Mutations in an antibody Fv against a phage head-tail adapter protein

The target is a phage head-tail adapter protein from Alphaproteobacteria, with the sequence: MPGKSLIERIRFERPVSASDGQGGRKDGWETVITCRAQYTRLRGSEMVLADRLEGIQATVIRVRSAAQTRAVTTDWRIVDDRTGETFNIRSSIETDDRIYIDFAAESGVAT

The starting Fv, numbered sequentially along each chain, is: VH: QITLKESGPTLVKPTQTLTLTCTFSGFSLSDDDVEFSWIRQPPGKALEWLASINSRDYKSYNPSLKSRLTVTKDTSKNQVVLTMTNMDPVDTATYYCAREDWDYFVYWGQGTLVTVSS VL: DIQMTQSPSSLSTSVGDRVTITCRASQDVAIDLAWYQQKPGKAPKLLIYDAKKLQSGVASRFSGSGSGTDFTFTISSLQPEDVATYFCQQGTLDPITFGQGTKLEIK

Backbone model:
Amino acid sequence: MPGKSLIERIRFERPVSASDGQGGRKDGWETVITCRAQYTRLRGSEMVLADRLEGIQATVIRVRSAAQTRAVTTDWRIVDDRTGETFNIRSSIETDDRIYIDFAAESGVAT
Amino acid sequence: QITLKESGPTLVKPTQTLTLTCTFSGFSLSDDDVEFSWIRQPPGKALEWLASINSRDYKSYNPSLKSRLTVTKDTSKNQVVLTMTNMDPVDTATYYCAREDWDYFVYWGQGTLVTVSS
Amino acid sequence: DIQMTQSPSSLSTSVGDRVTITCRASQDVAIDLAWYQQKPGKAPKLLIYDAKKLQSGVASRFSGSGSGTDFTFTISSLQPEDVATYFCQQGTLDPITFGQGTKLEIK
């Protein structure tokens, strides 16, 4: 078998609002998918880092393509299931052979 | 060249805790990204995935059994250990350890039958 | 959970015959599907991965096809040593799930 296993484990989480028990609403996250992933950490150019992306880690997160992972949208987030590292999703593209989806993601982004 | 072997008790009484050890050889956790899984097969029935642990210490558990399962590893001993609490006769099965490559189980131990009875 | 349903549950046929076994996933798994052979008292052996790719050391009479939810496993010409149970597996989402198996016998 070519290449290496998808060695990381992630959760895809969808934004939700829930009652706080006092008549209000709390924003939160719902885990919808837990699956294997492969990270490719991207080094930005020096110009990109100098342009106020300092401290932002750009990462390509590859997962198997399936109906569930194809349903993920950019308002969801990715969470590393071991470390808790949290990624904002910028975009996604299914590979040409339709085996994988590559999520362009960033961690360390200030809100 | 890559081998996996399960060891542990073959007879367990109901309510007891089962501990199984998978001992492996032919590769290094320090040099390879690998994942191990515990899979069981009741006599005459389908395989059931129980738990996984990989060389980066990611762990995952079958949700239907998660409260009863713990998986750990000991890199220095080339071992992966499964603990399953509160055993019941329905847990009688052959227990396998297996190594995944690309989400598929390429290497299997020979399996160990665990019988749960009074 | 993604359920894997195989058909038929058992099959009896003659040496030299073409054998076809199907596997249906309850949800689309693209091509993330494997086929295993298991002989009595033995661990499973991987035959086919990624729906159609032959594992190293596996005879060319074994093949796989399909994508999405419907998958087919074929033995082009049954040999006596192919008597076994065959089953499919998806690993796209946790929990990893297996088909219930198809027992293949020779008449």

All structures and changes in binding described here are computed predictions, and none has been measured.

(1) The first mutant has leucine in place of light-chain Ile31, a CDR-L1 residue that rests against the target's Ile99. With this mutation, the binder is predicted to grip the target better than the starting design does. Leucine keeps the Ile99 contact, and heavy-chain Tyr104 now meets the target's Arg64. A side chain without a branch next to the backbone may settle more easily here. This mutant becomes the current lead.

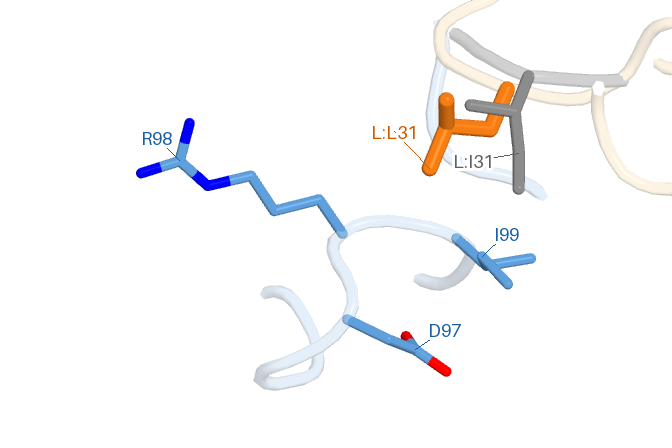
Leucine in place of light-chain Ile31 near target Asp97, Arg98 and Ile99, with the old side chain gray, the new one orange and target residues blue. These views use one predicted model apiece and draw its polar contacts as dashes; the text goes by what most predictions agree on, which may be fewer bonds.

(2) Glycine goes in place of light-chain Asp28, which in CDR-L1 forms a salt bridge with the target's Arg70, lies against its Ala67 and shares a backbone hydrogen bond with that alanine. Introduced into the current lead, the mutation is a predicted setback for binding. Only the backbone bond survives, suggesting that the side chain's charge pairing and packing are worth having. Aspartate is retained.

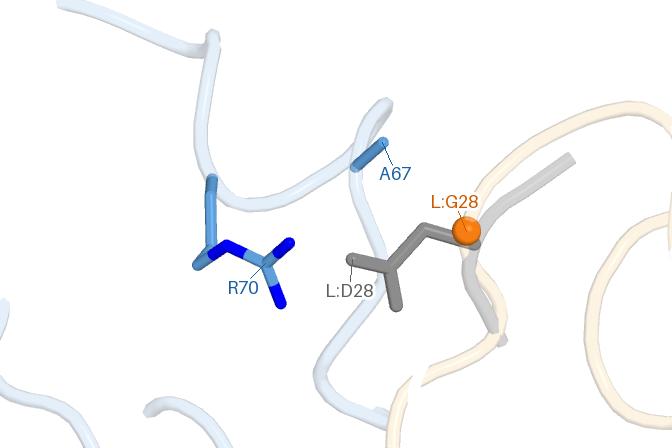
Glycine in place of light-chain Asp28, with target Ala67 and Arg70.

(3) Valine is tried in place of heavy-chain Asp103, a CDR-H3 residue salt-bridged to the target's Arg36 and Arg64. The mutation is expected to lower affinity. Valine only grazes these arginines, while heavy-chain Tyr104 parts from target Arg64 and light-chain Ala30 from target Ser65. A nonpolar side chain probably leaves this basic patch poorly compensated, and the current lead stands.

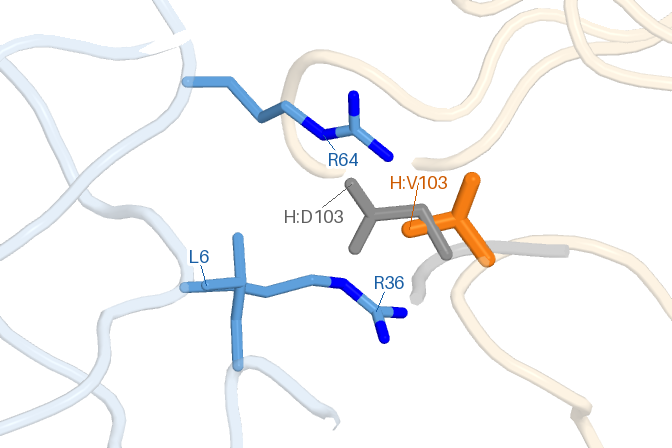
Valine in place of heavy-chain Asp103, with target Leu6, Arg36 and Arg64.

(4) This mutant carries isoleucine in place of light-chain Thr92, which touches the target's Ala66 from CDR-L3. With isoleucine, the modelled grip is weaker. The new residue reaches target Arg64 as well as Ala66, and light-chain Asp94 gains a salt bridge to target Arg36. However, CDR-L1 contacts shift, and light-chain Gln27 loses its hydrogen bond to target Gln68. The added bulk may disturb that neighbouring loop, and threonine stays.

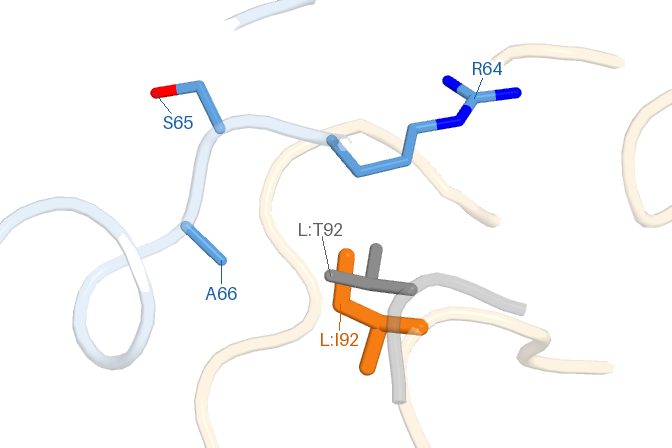
Isoleucine in place of light-chain Thr92, with target Arg64, Ser65 and Ala66.

(5) Glutamate is put in place of heavy-chain Ser60, a CDR-H2 residue lying against the target's Arg9. In the current lead, this is a computed setback for binding. Despite its complementary charge, glutamate scarcely contacts Arg9. Heavy-chain Tyr58 loses its hydrogen bond to target Asp80 and its contact with target Glu8, and heavy-chain Arg56 loses its backbone hydrogen bond to target Arg82. A longer, acidic side chain appears to unsettle the loop, and it is not kept.

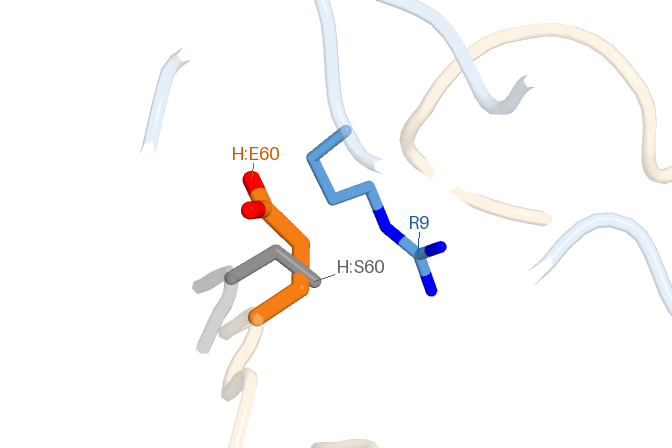
Glutamate in place of heavy-chain Ser60, with target Arg9.

(6) Next comes glycine in place of light-chain Ala30, which sits against the target's Ser65 in CDR-L1. The mutation is expected to raise affinity. Glycine merely brushes target Ser65, Ala66 and Arg70, so new contacts do not explain the gain. Removing the methyl group may ease a tight fit or free the backbone. This mutant, which also carries light-chain Leu31, becomes the current lead.

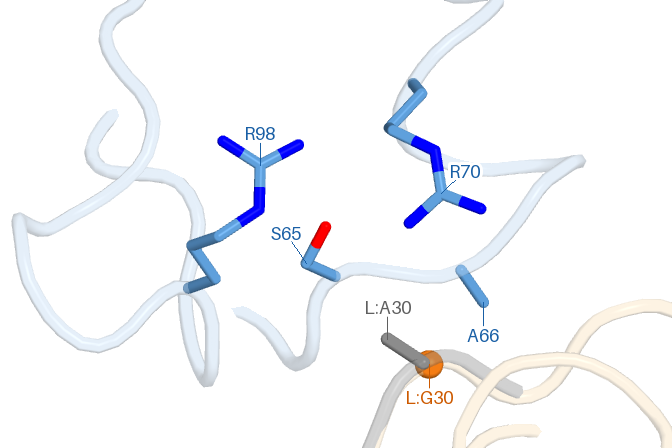
Glycine in place of light-chain Ala30, with target Ser65, Ala66, Arg70 and Arg98.

(7) Valine stands in place of heavy-chain Phe36, a CDR-H1 residue with no consistent target contact. With valine, the binder is predicted to hold the target about as well as before. The new residue likewise stays clear of the target, which may explain the tolerance, although light-chain Asp94 loses its salt bridge to target Arg9. The mutation is not carried forward.

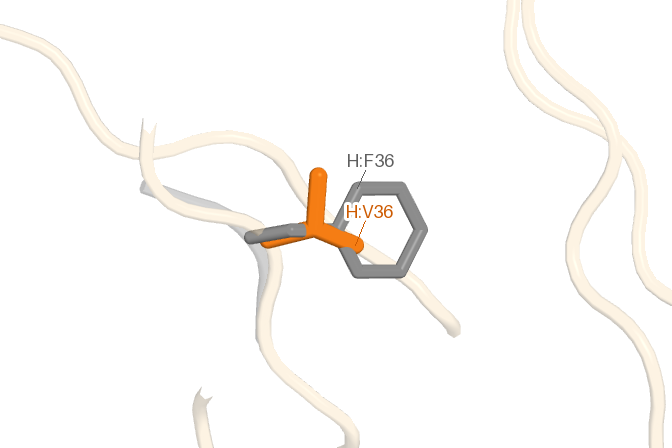
Valine in place of heavy-chain Phe36, with no target residue close enough to draw.

(8) Phenylalanine is tried in place of light-chain Leu31, which contacts the target's Ile99. Introduced into the current lead, it is a neutral change for predicted binding. The ring lies against both Arg98 and Ile99 of the target. Like leucine, it is hydrophobic and unbranched next to the backbone, and its extra size seems to add little. Leucine remains.

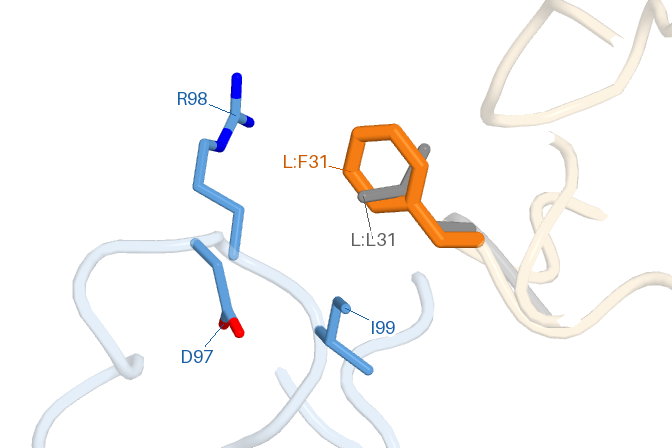
Phenylalanine in place of light-chain Leu31, with target Asp97, Arg98 and Ile99.

(9) This mutant has phenylalanine in place of heavy-chain Trp102, a CDR-H3 residue that covers the target's Pro2, Gly3 and Lys4 and hydrogen-bonds to the Pro2 backbone. The mutation is expected to leave affinity intact. Phenylalanine touches target Gly3 and makes a backbone hydrogen bond to target Ser5. The target's N-terminal segment may be pliable enough to adapt to the smaller ring. The current lead is unchanged.

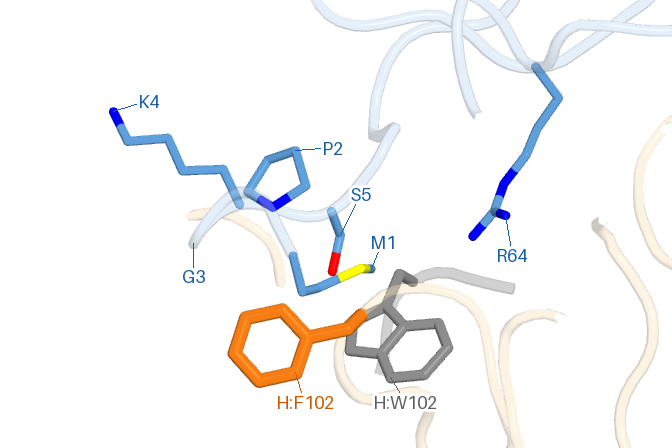
Phenylalanine in place of heavy-chain Trp102, with target Met1 to Ser5 and Arg64.

(10) Aspartate goes in place of heavy-chain Asn54, which in CDR-H2 leans on the target's Ile7 and hydrogen-bonds to its backbone. With aspartate, the binder is predicted to grip the target less well. A salt bridge to target Arg82 replaces the Ile7 contacts. Heavy-chain Arg56 also leaves Ile7, loses its backbone bond to Arg82 and ends up near that arginine's like charge. The neutral amide, which can donate a hydrogen bond, probably seats the loop better, and it is retained.

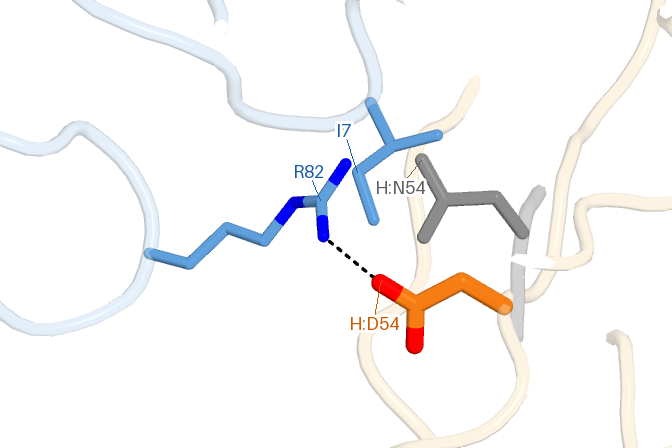
Aspartate in place of heavy-chain Asn54, with target Ile7 and Arg82.

(11) Glutamine is put in place of light-chain Pro95, a CDR-L3 residue without persistent target contact. In the current lead, the mutation is a predicted improvement for binding. Glutamine itself makes no lasting contact either, but light-chain Leu93 now meets target Ile33 and Cys35, and light-chain Asp94 meets target Thr34 while giving up its salt bridge to target Arg9. Releasing proline's backbone constraint plausibly lets the loop lie along this target strand. The mutant becomes the current lead.

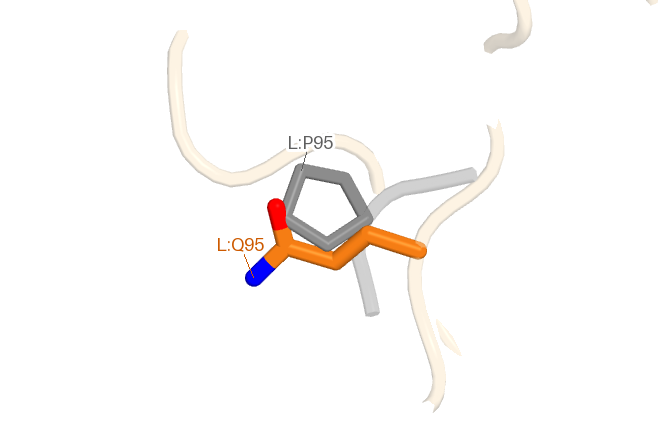
Glutamine in place of light-chain Pro95, with no target residue close enough to draw.

(12) Leucine stands in place of light-chain Gly30, which only skims the target's Ser65, Ala66 and Arg70. This mutation is expected to lower affinity sharply. Leucine presses on Ser65, but light-chain Leu31 leaves target Ile99, heavy-chain Asp103 loses its salt bridge to target Arg64, and heavy-chain Trp102 loses its backbone bond to target Ser5. Since glycine also outranks alanine, space here is probably scarce, and leucine may wedge the partners apart. Glycine stays.

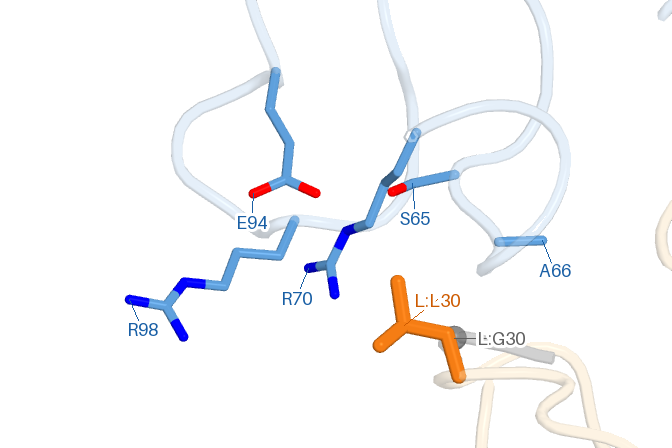
Leucine in place of light-chain Gly30, with target Ser65, Ala66, Arg70, Glu94 and Arg98.

(13) Aspartate is tried in place of heavy-chain Trp102, which in the current lead lies against the target's Lys4 and Ser5 and has a backbone hydrogen bond to Ser5. With aspartate, the modelled grip is about the same. The new residue keeps that bond, touches target Gly3, forms a salt bridge with target Arg64 and hydrogen-bonds to target Tyr100. These polar contacts may offset the missing ring, and together with the phenylalanine result they suggest a permissive position. The mutation is not adopted.

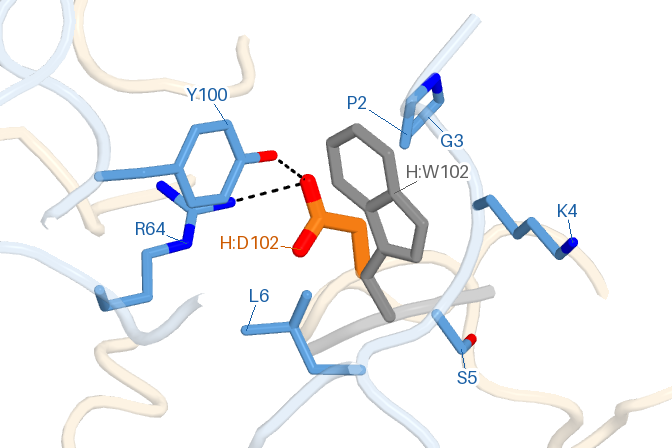
Aspartate in place of heavy-chain Trp102, with target Pro2 to Leu6, Arg64 and Tyr100.

(14) This mutant carries asparagine in place of heavy-chain Glu35, a CDR-H1 residue salt-bridged to the target's Arg9 and Arg36. Affinity is expected to stay about level. Asparagine trades the salt bridges for a hydrogen bond to the backbone of target Leu6. That bond, along with the CDR-H3 acids already serving Arg36, may make up the difference. The current lead keeps glutamate.

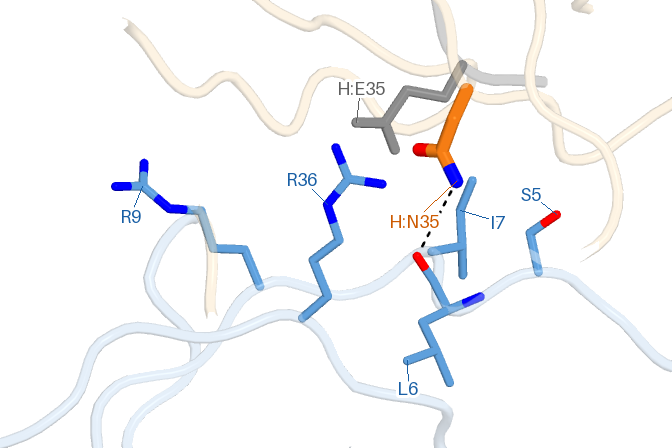
Asparagine in place of heavy-chain Glu35, with target Ser5, Leu6, Ile7, Arg9 and Arg36.

(15) Leucine goes in place of heavy-chain Tyr104, a CDR-H3 residue that lies against the target's Arg64 and hydrogen-bonds to it. Introduced into the current lead, the mutation is predicted to be neutral for binding. Leucine has no regular target contact, and heavy-chain Asp103 loses its salt bridge to Arg64 while gaining contact with target Ser5. The contacts do not explain why these losses cost so little. Tyrosine is retained.

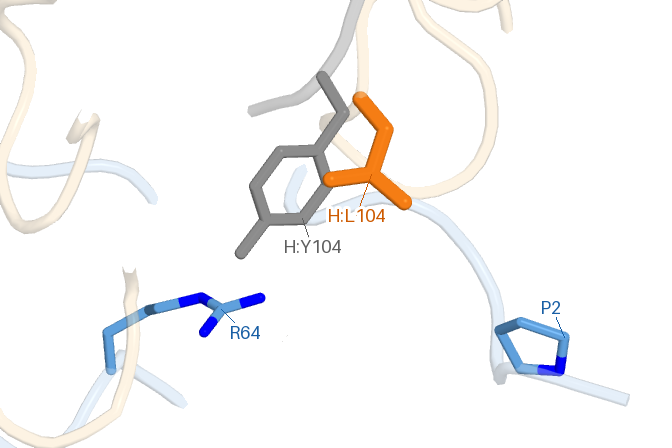
Leucine in place of heavy-chain Tyr104, with target Pro2 and Arg64.

The best design overall is mutant 11, whose light chain has glycine in place of Ala30, leucine in place of Ile31 and glutamine in place of Pro95. It is predicted to bind far better than the starting Fv, and its interface is modelled with confidence. Its sequence is: VH: QITLKESGPTLVKPTQTLTLTCTFSGFSLSDDDVEFSWIRQPPGKALEWLASINSRDYKSYNPSLKSRLTVTKDTSKNQVVLTMTNMDPVDTATYYCAREDWDYFVYWGQGTLVTVSS VL: DIQMTQSPSSLSTSVGDRVTITCRASQDVGLDLAWYQQKPGKAPKLLIYDAKKLQSGVASRFSGSGSGTDFTFTISSLQPEDVATYFCQQGTLDQITFGQGTKLEIK

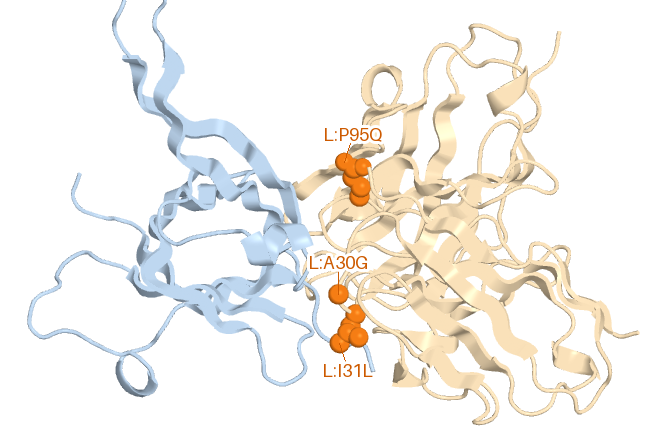
The final complex, with the target pale blue, the binder pale orange and side chains that differ from the start as orange spheres.

Against this arginine-rich surface, the predictions favor acidic side chains at particular positions: heavy-chain Asp103 facing target Arg36 and Arg64, and light-chain Asp28 facing target Arg70. Heavy-chain Glu100 and light-chain Asp32 and Asp50 also pair with target arginines, though their contributions are untested. In CDR-H2, the predictions favor the neutral, polar heavy-chain Asn54 and Ser60, which appear to keep heavy-chain Arg56 and Tyr58 seated against target Ile7, Glu8, Asp80 and Arg82. In the light chain, they favor glycine at 30, leucine or phenylalanine at 31, threonine over isoleucine at 92 and glutamine over proline at 95. Heavy-chain positions 35, 36, 102 and 104 tolerate the replacements tried.

For predicted binding, the changes to avoid are removing the acids at heavy-chain 103 and light-chain 28, adding acids at heavy-chain 54 or 60 merely because a target arginine is near, and adding bulk at light-chain 92 or, above all, light-chain 30.